Nanobody mutants against the Clp protease adapter ClpS

The target is the ATP-dependent Clp protease adapter protein ClpS from Actinomycetes: MSVLTRHDPSAPRAVRPAPGESAPAGATDTALLERPHEDTARDRPWNVVVWNDPVNLMSYVAYVFRTHFGYSAAKAQRLMLEVHERGRSVVATGTKEKAELHVGAMHGYGLWATLEQAED

The starting nanobody is: DVQLVESGGGLVQAGGSLRLSCAASGFTVSDAYMYWGRQAPGKGREWVSDIAPGGGNTYYASSVKGRFTISRDNAKNTLYLQMNNLKPEDTALYYCVKVEIVEYISRRVWGQGTQVTVSS

Structure prediction before any mutation:
Amino acid sequence: MSVLTRHDPSAPRAVRPAPGESAPAGATDTALLERPHEDTARDRPWNVVVWNDPVNLMSYVAYVFRTHFGYSAAKAQRLMLEVHERGRSVVATGTKEKAELHVGAMHGYGLWATLEQAED
Amino acid sequence: DVQLVESGGGLVQAGGSLRLSCAASGFTVSDAYMYWGRQAPGKGREWVSDIAPGGGNTYYASSVKGRFTISRDNAKNTLYLQMNNLKPEDTALYYCVKVEIVEYISRRVWGQGTQVTVSS
Repeated sequence: MSVLTRHDPSAPRAVRPAPGESAPAGATDTALLERPHEDTARDRPWNVVVWNDPVNLMSYVAYVFRTHFGYSAAKAQRLMLEVHERGRSVVATGTKEKAELHVGAMHGYGLWATLEQAED
Repeated sequence: DVQLVESGGGLVQAGGSLRLSCAASGFTVSDAYMYWGRQAPGKGREWVSDIAPGGGNTYYASSVKGRFTISRDNAKNTLYLQMNNLKPEDTALYYCVKVEIVEYISRRVWGQGTQVTVSS
């Protein structure tokens, strides 16, 4: 729940709370960053995490990654397979604001997604 | 409140075995994405193994594949890591992690860890 309360998305994309919406931390999905690990956790970049959702076809998930992020077919397929096989994938990283926009976009496509600060 | 309590660590000779336990409360382990991580002295945290919610697909870091087995016991609400053929390189503080999702944000919840020391 955001403290800023600017008419938040009080019903953020009826994301289905499939059992165990929890997933492995992005230890395997965040190859983009060398972590400045300790006292700077609040300043770390933010991850866009897409979670496996049995409602969505694998080809649709890959299509969304290609279309929204502009990824190559190979990268989109790899990320989709991580979602399907590992249960989740870190599909992008960036500032908190950019990651929030991406999470909202994923919800608009009907994908289950969360915002997660990179690396502990 | 979510709590994760690891146990089963100790001193063991190379080639030996240990089984780590992570007793969980405040949630059902089969509904959550959970993983084991470890941190060797002077190094960053390393993902070791995860187990998907529901169906329970398991995955391992290459350094432990074939030697370690993650499992869970839903009746005891406990996650396990069976570690066989231990090597000095496996010496670390081992901790279990639950990924917690609140609305569109996910975060990691760590236990306190259990020390594993593998001697020559």

Numbering runs sequentially along each chain, without an antibody scheme. The site includes strand residues Trp51 and Thr114 to Glu116 of ClpS, its loop residue Trp112 and its helical residues Glu85 and Arg86. The nanobody's CDR1 and CDR3 cover the tryptophans, CDR3 also forms backbone hydrogen bonds with target Leu115, and CDR2 meets the helical residues.

All structures here are computed, and every verdict on binding comes from a prediction of the interface, not a measurement. Each mutant is compared with the parent, the best design so far.

1. Q: What does p.Tyr104Asp do in CDR3? A: It is predicted to be highly damaging. The parent's Tyr104 rests against target Leu115 and shares a backbone hydrogen bond with it, whereas the mutant cannot be placed reliably. A short, charged side chain probably suits this hydrophobic neighbour poorly.

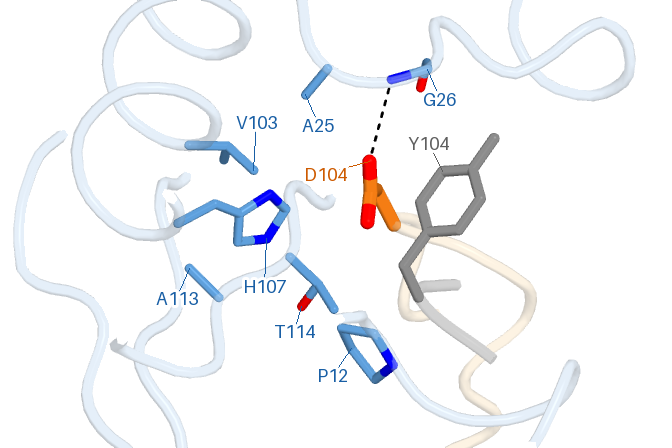
The p.Tyr104Asp edit near target Val103, His107 and Thr114, with the old side chain gray, the new one orange and target residues blue. Dashes in these pictures mark polar contacts in a single prediction; the description keeps to bonds found in a majority of the models.

2. Q: How does p.Tyr59Leu fare in CDR2? A: The prediction is that it is damaging. Tyr59 lies against target Glu85 and Arg86 and hydrogen-bonds to the former's backbone. The mutant has no dependable pose, but leucine lacks both the flat ring and the hydroxyl, suggesting that hydrophobicity alone is insufficient here.

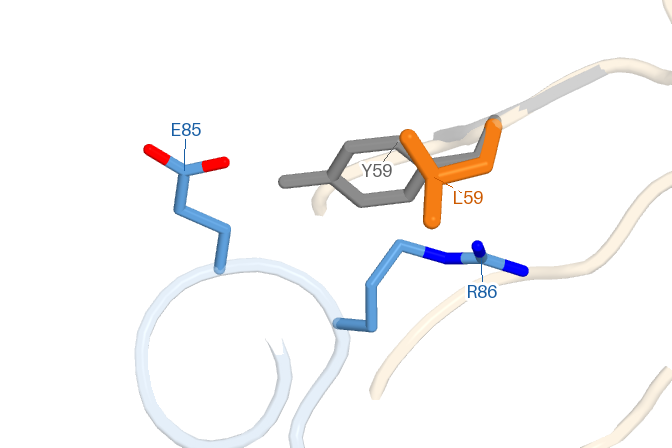
The p.Tyr59Leu edit on the parent's pose, beside target Glu85 and Arg86.

3. Q: What follows from p.Tyr59Trp + p.Arg108Trp, in CDR2 and CDR3? A: The pair is predicted to be severely damaging. The parent's Arg108 forms a salt bridge with target Glu116 and a hydrogen bond to the backbone of target Gln117. Losing that charge, losing the Tyr59 hydroxyl or adding bulk could each matter, and the mutant's uncertain placement cannot distinguish them.

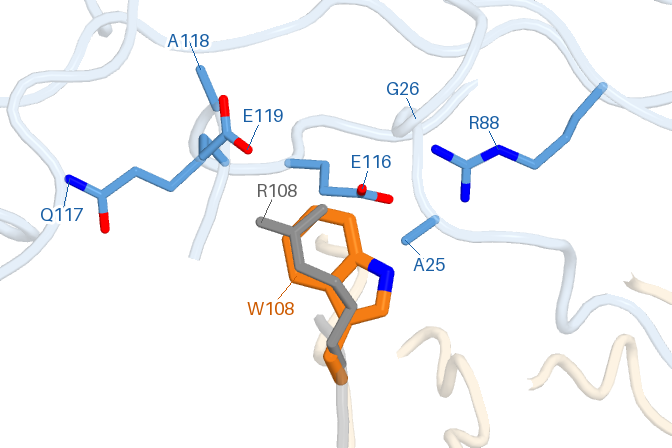
The p.Arg108Trp edit on the parent's pose, near target Glu116, Gln117 and Glu119.

4. Q: What is the effect of p.Ile101Leu in CDR3? A: It is predicted to be damaging. Ile101 sits against target Trp51 and Trp112, while the leucine mutant finds no convincing pose. The side chains are isomers, so the position of the branch may matter to the fit.

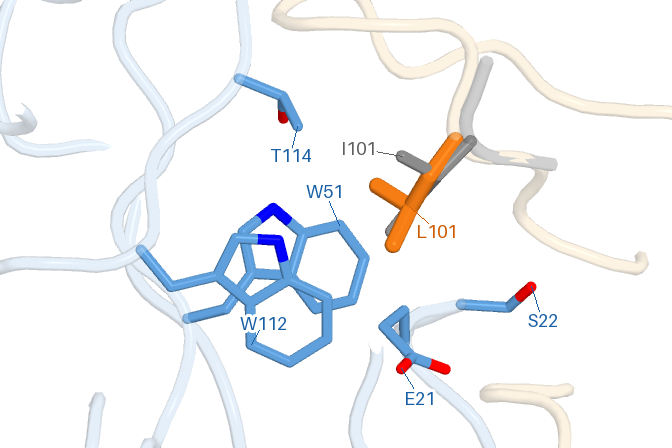
The p.Ile101Leu edit on the parent's pose, with target Trp51, Trp112 and Thr114.

5. Q: How does p.Ala32Ser + p.Ser106Val, in CDR1 and CDR3, compare? A: This mutant is predicted to be damaging. Ala32 has no lasting contact, but Ser106 hydrogen-bonds to target Thr114 and Glu116 and pairs with the backbone between them. Valine's lack of a hydroxyl is a plausible cause, although the edits are not separated and the new pose is unreliable.

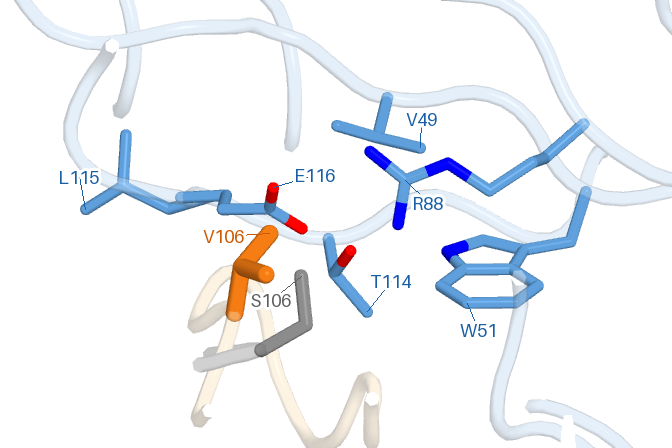
The p.Ser106Val edit on the parent's pose, beside target Thr114, Leu115 and Glu116.

6. Q: What does p.Gly55Arg do in CDR2? A: It is predicted to be advantageous and is carried forward. Gly55 makes no consistent contact, whereas Arg55 hydrogen-bonds to the backbone of target His84 in a shifted pose. Arginine's long reach and hydrogen-bond donors probably suit an accessible carbonyl there.

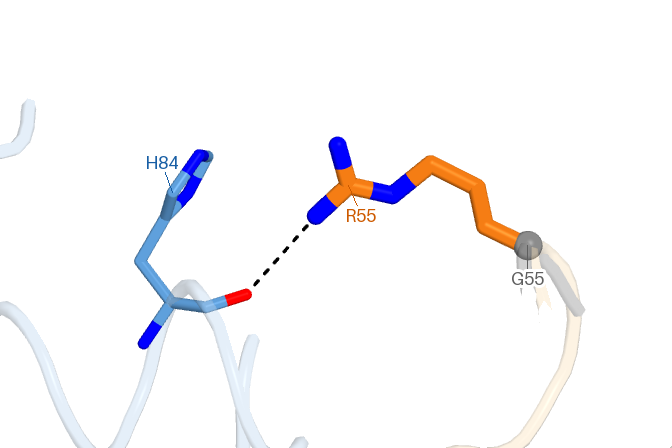
The p.Gly55Arg edit in the mutant's pose, with target His84.

7. Q: What comes of p.Glu103Gly in CDR3? A: The edit is predicted to be advantageous, and it joins Arg55 in the parent. Glu103 has no stable partner, and Gly103 only grazes target Thr114 as the pose moves. These contacts explain little; extra backbone freedom, or less negative charge facing a glutamate-rich site, may help.

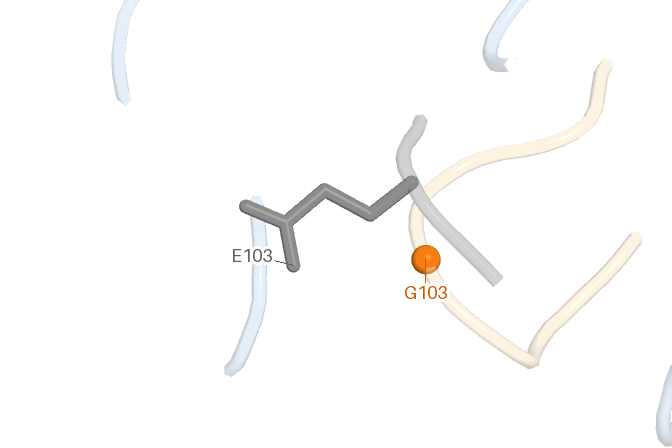
The p.Glu103Gly edit, with no target residue near enough to draw.

8. Q: How does p.Tyr33Lys fare in CDR1? A: It is predicted to be highly damaging. Tyr33 lies against target Trp51 and Arg88, while lysine keeps only the tryptophan. The nanobody shifts, losing its Asp50 salt bridge to target Arg86 and its hydrogen bonds from Tyr35 to target Glu119 and from Asn57 to the target Glu85 backbone. A flexible cation seems a poor substitute for the phenol ring.

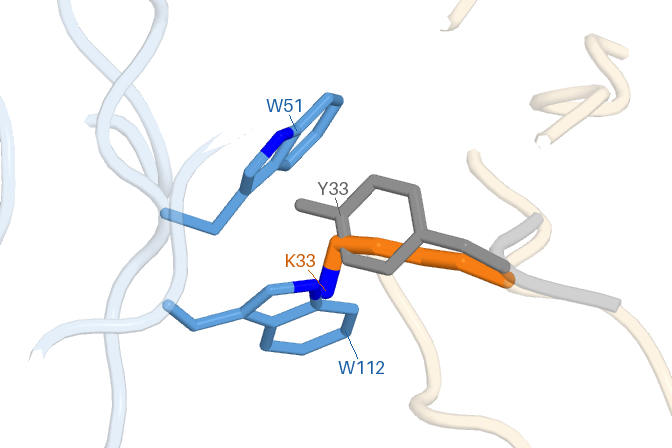
The p.Tyr33Lys edit in the mutant's pose, with target Trp51 and Trp112.

9. Q: What about p.Tyr33Arg + p.Tyr59Lys, in CDR1 and CDR2? A: Together they are predicted to be severely damaging. Arg33 retains only target Trp51, and Lys59 trades packing against target Arg86 for a hydrogen bond to the target His84 backbone. The shifted pose loses the same three polar links as the previous mutant. Binder Arg45 and Tyr104 gain links to target Glu119 and Glu100, respectively, but binder Arg108 nears the like-charged target Arg88. The gains apparently fail to offset the losses.

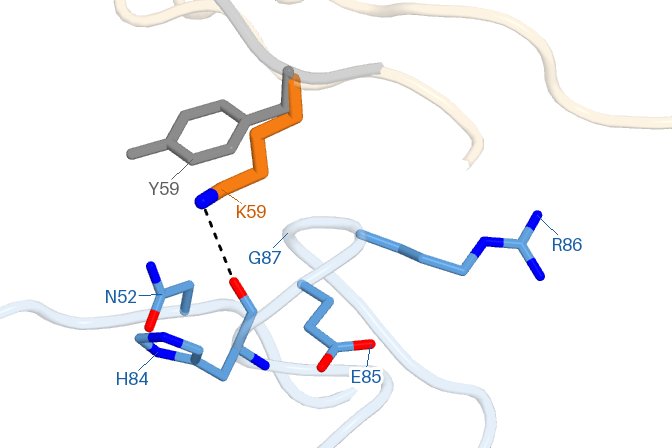
The p.Tyr59Lys edit in the mutant's pose, near target His84, Glu85 and Arg86.

10. Q: What follows from p.Tyr35Ser + p.Tyr104Met, in CDR1 and CDR3? A: The pair is predicted to be advantageous, and both edits enter the parent. Ser35 gives up tyrosine's packing and hydrogen bond with target Glu119. Met104 keeps the backbone bond to target Leu115 but lies against target Glu100 and Val103 instead of His107; its flexible, nonpolar chain may fit that helix well. In the shifted pose, binder Tyr33 exchanges target Arg88 for Trp112, and binder Asp50 switches its salt bridge from target Arg86 to Arg88. Binder Tyr59 gains a hydrogen bond to target Asn52, while binder Asn57 loses its bond to target Glu85. Neither edit can be credited alone.

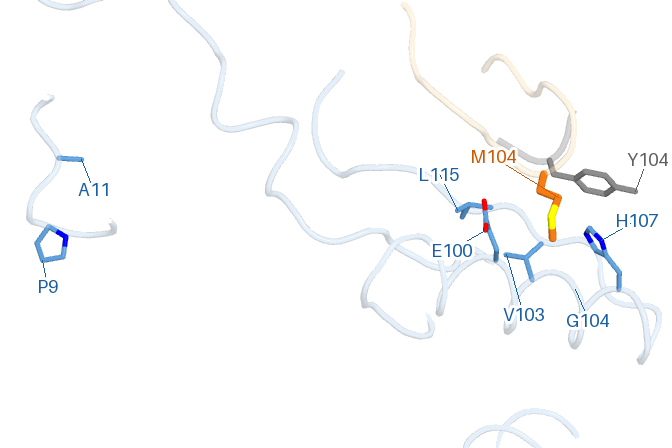
The p.Tyr104Met edit among target Glu100, Val103, His107 and Leu115.

11. Q: How does p.Tyr59His + p.Ser106Tyr, in CDR2 and CDR3, compare? A: It is predicted to be highly damaging. Tyr59 now bonds to target Asn52 and covers target Arg86 and Gly87, while Ser106 bonds to target Thr114 and Glu116. No trustworthy pose emerges for the mutant. Histidine may fall short of its partners, or tyrosine may crowd the strand.

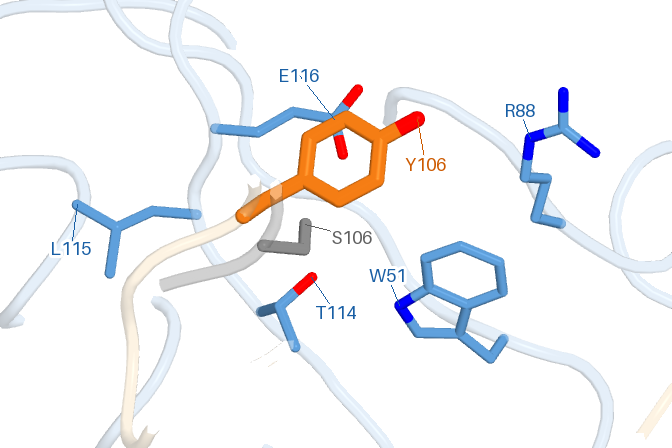
The p.Ser106Tyr edit on the parent's pose, near target Trp51, Thr114 and Glu116.

12. Q: What does p.Asp50Glu + p.Arg108Trp do in CDR2 and CDR3? A: A severely damaging effect is predicted. The parent's Asp50 pairs with target Arg88, and its Arg108 with target Glu116; the mutant's placement is unresolved. Tryptophan removes a possible repulsion from target Arg88 but cannot form a salt bridge, while glutamate keeps its charge at a different reach. Either edit could be responsible.

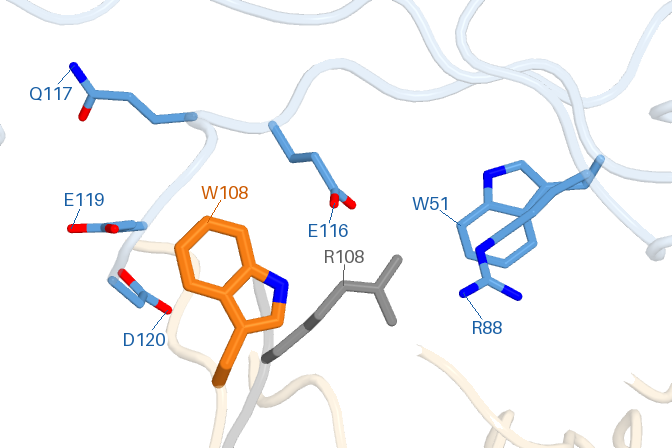
The p.Arg108Trp edit on the parent's pose, near target Arg88 and Glu116.

13. Q: What is the effect of p.Tyr59Gly in CDR2? A: It is predicted to be highly damaging. Glycine keeps none of tyrosine's contacts with target Asn52, Arg86 and Gly87. The pose moves and binder Asp50 loses target Arg88, suggesting that the tyrosine also helps hold this salt bridge in position.

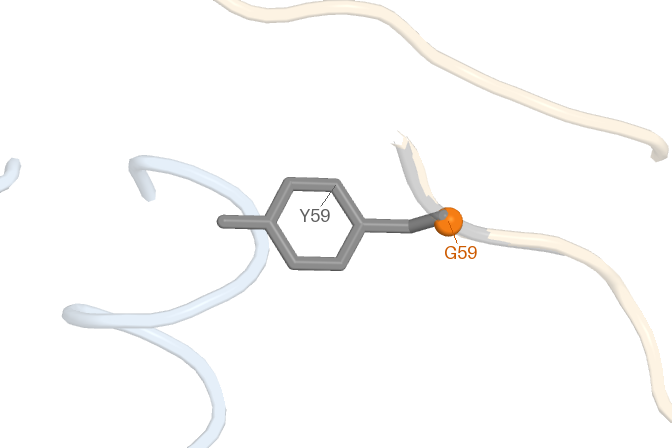
The p.Tyr59Gly edit, with no target residue within drawing range.

14. Q: How does p.Met104Tyr + p.Ile105Ser fare in CDR3? A: This combination is predicted to be severely damaging. Met104 contacts target Glu100 and Val103, and Ile105 nestles against target Trp46 and Leu115; the mutant has no reliable pose. Earlier parents carry Tyr104, so suspicion falls on placing a small polar serine against hydrophobic partners, though that edit is not isolated.

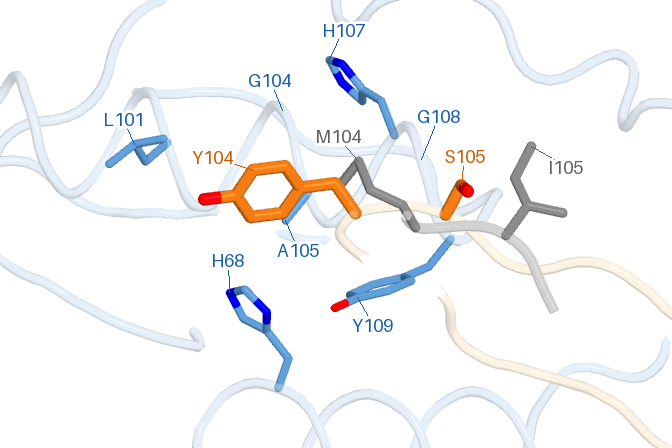
The p.Met104Tyr + p.Ile105Ser edits, with target Leu101, Gly104, His107 and Tyr109.

15. Q: What does CDR3's p.Ile101Leu do in the present parent? A: It is again predicted to be damaging. Ile101 now rests on target Thr114, which leucine only brushes in a shifted pose. The same result in two backgrounds suggests a preference for isoleucine's branching close to the backbone.

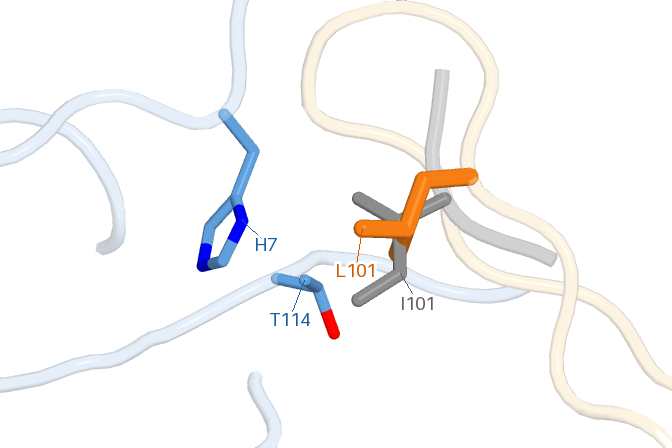
The p.Ile101Leu edit in the mutant's pose, with target His7 and Thr114.

16. Q: What comes of p.Tyr33Gly + p.Ser106Thr, in CDR1 and CDR3? A: The pair is predicted to be highly damaging. Gly33 abandons target Trp51 and Trp112. Thr106 keeps hydrogen bonds to target Thr114 and Leu115 but loses the Glu116 bond and the Thr114 packing. The pose shifts, bringing binder Met104 against target Leu115, which apparently cannot compensate. Both edits may contribute.

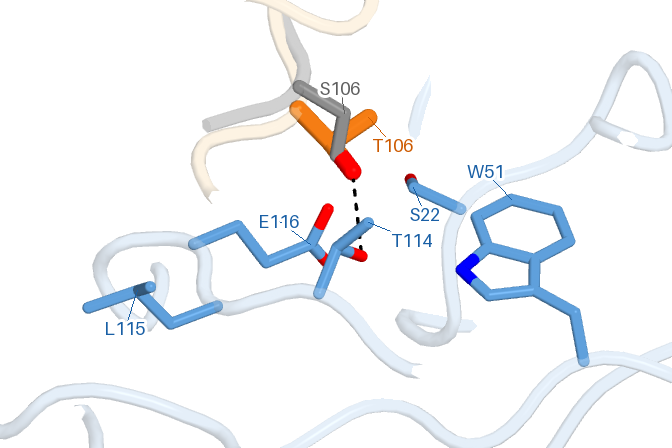
The p.Ser106Thr edit in the mutant's pose, beside target Thr114, Leu115 and Glu116.

17. Q: How does p.Tyr33Phe fare in CDR1? A: It is predicted to be severely damaging. Phenylalanine still meets target Trp51 but loses target Trp112 as the pose changes. Only a hydroxyl is removed, so that group may help seat the ring, although no hydrogen bond from it is identified and the contacts do not fully explain so large an effect.

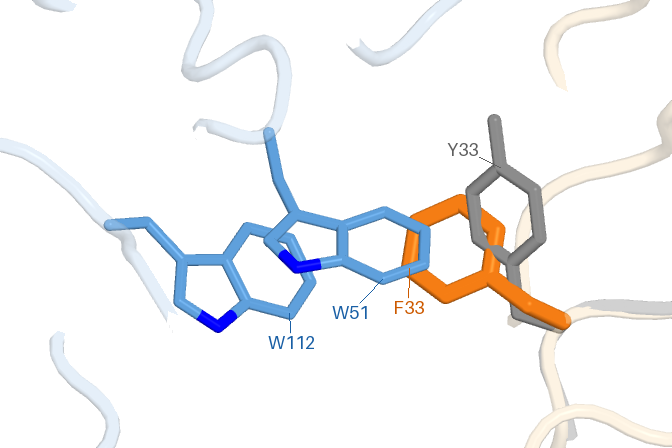
The p.Tyr33Phe edit in the mutant's pose, with target Trp51 and Trp112.

The best design overall is mutant 10, carrying p.Tyr35Ser + p.Gly55Arg + p.Glu103Gly + p.Tyr104Met. Its interface is modelled with confidence, and the combined edits are predicted to be highly advantageous relative to the start.

Its sequence is: DVQLVESGGGLVQAGGSLRLSCAASGFTVSDAYMSWGRQAPGKGREWVSDIAPGRGNTYYASSVKGRFTISRDNAKNTLYLQMNNLKPEDTALYYCVKVEIVGMISRRVWGQGTQVTVSS

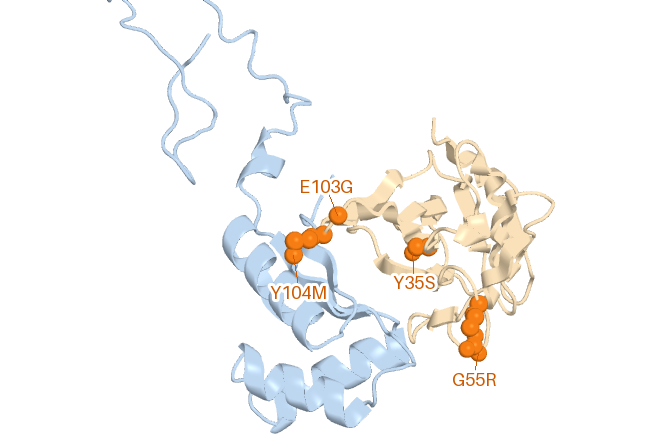
The final complex, with ClpS pale blue, the nanobody pale orange and side chains that differ from the start as orange spheres.

The predictions favor a CDR3 that pairs with the backbone of target Leu115 through binder positions 104 and 106. The preferred side chains are a small, hydroxyl-bearing Ser106 for target Thr114 and Glu116, a branched Ile101 against target Thr114, a hydrophobic Ile105 against target Trp46 and Leu115, and a nonpolar Met104 against target Glu100 and Val103. Support for Met104, Ile105 and Ser106 comes from paired edits.

The clearest predicted preferences are for tyrosine at binder position 33, over target Trp51 and Trp112, and at position 59, beside target Asn52, Arg86 and Gly87. Binder Trp47 and Val99 add packing, while binder Asp50 and Arg108 complement target Arg88 and Glu116, though none of these four is varied alone. The binder's Arg55 and Gly103 are also favored, despite lying outside the main final contacts. The predictions argue against aspartate at binder position 104, against replacing either key tyrosine, and against assuming that close substitutes, such as phenylalanine at 33 or leucine at 101, will be tolerated.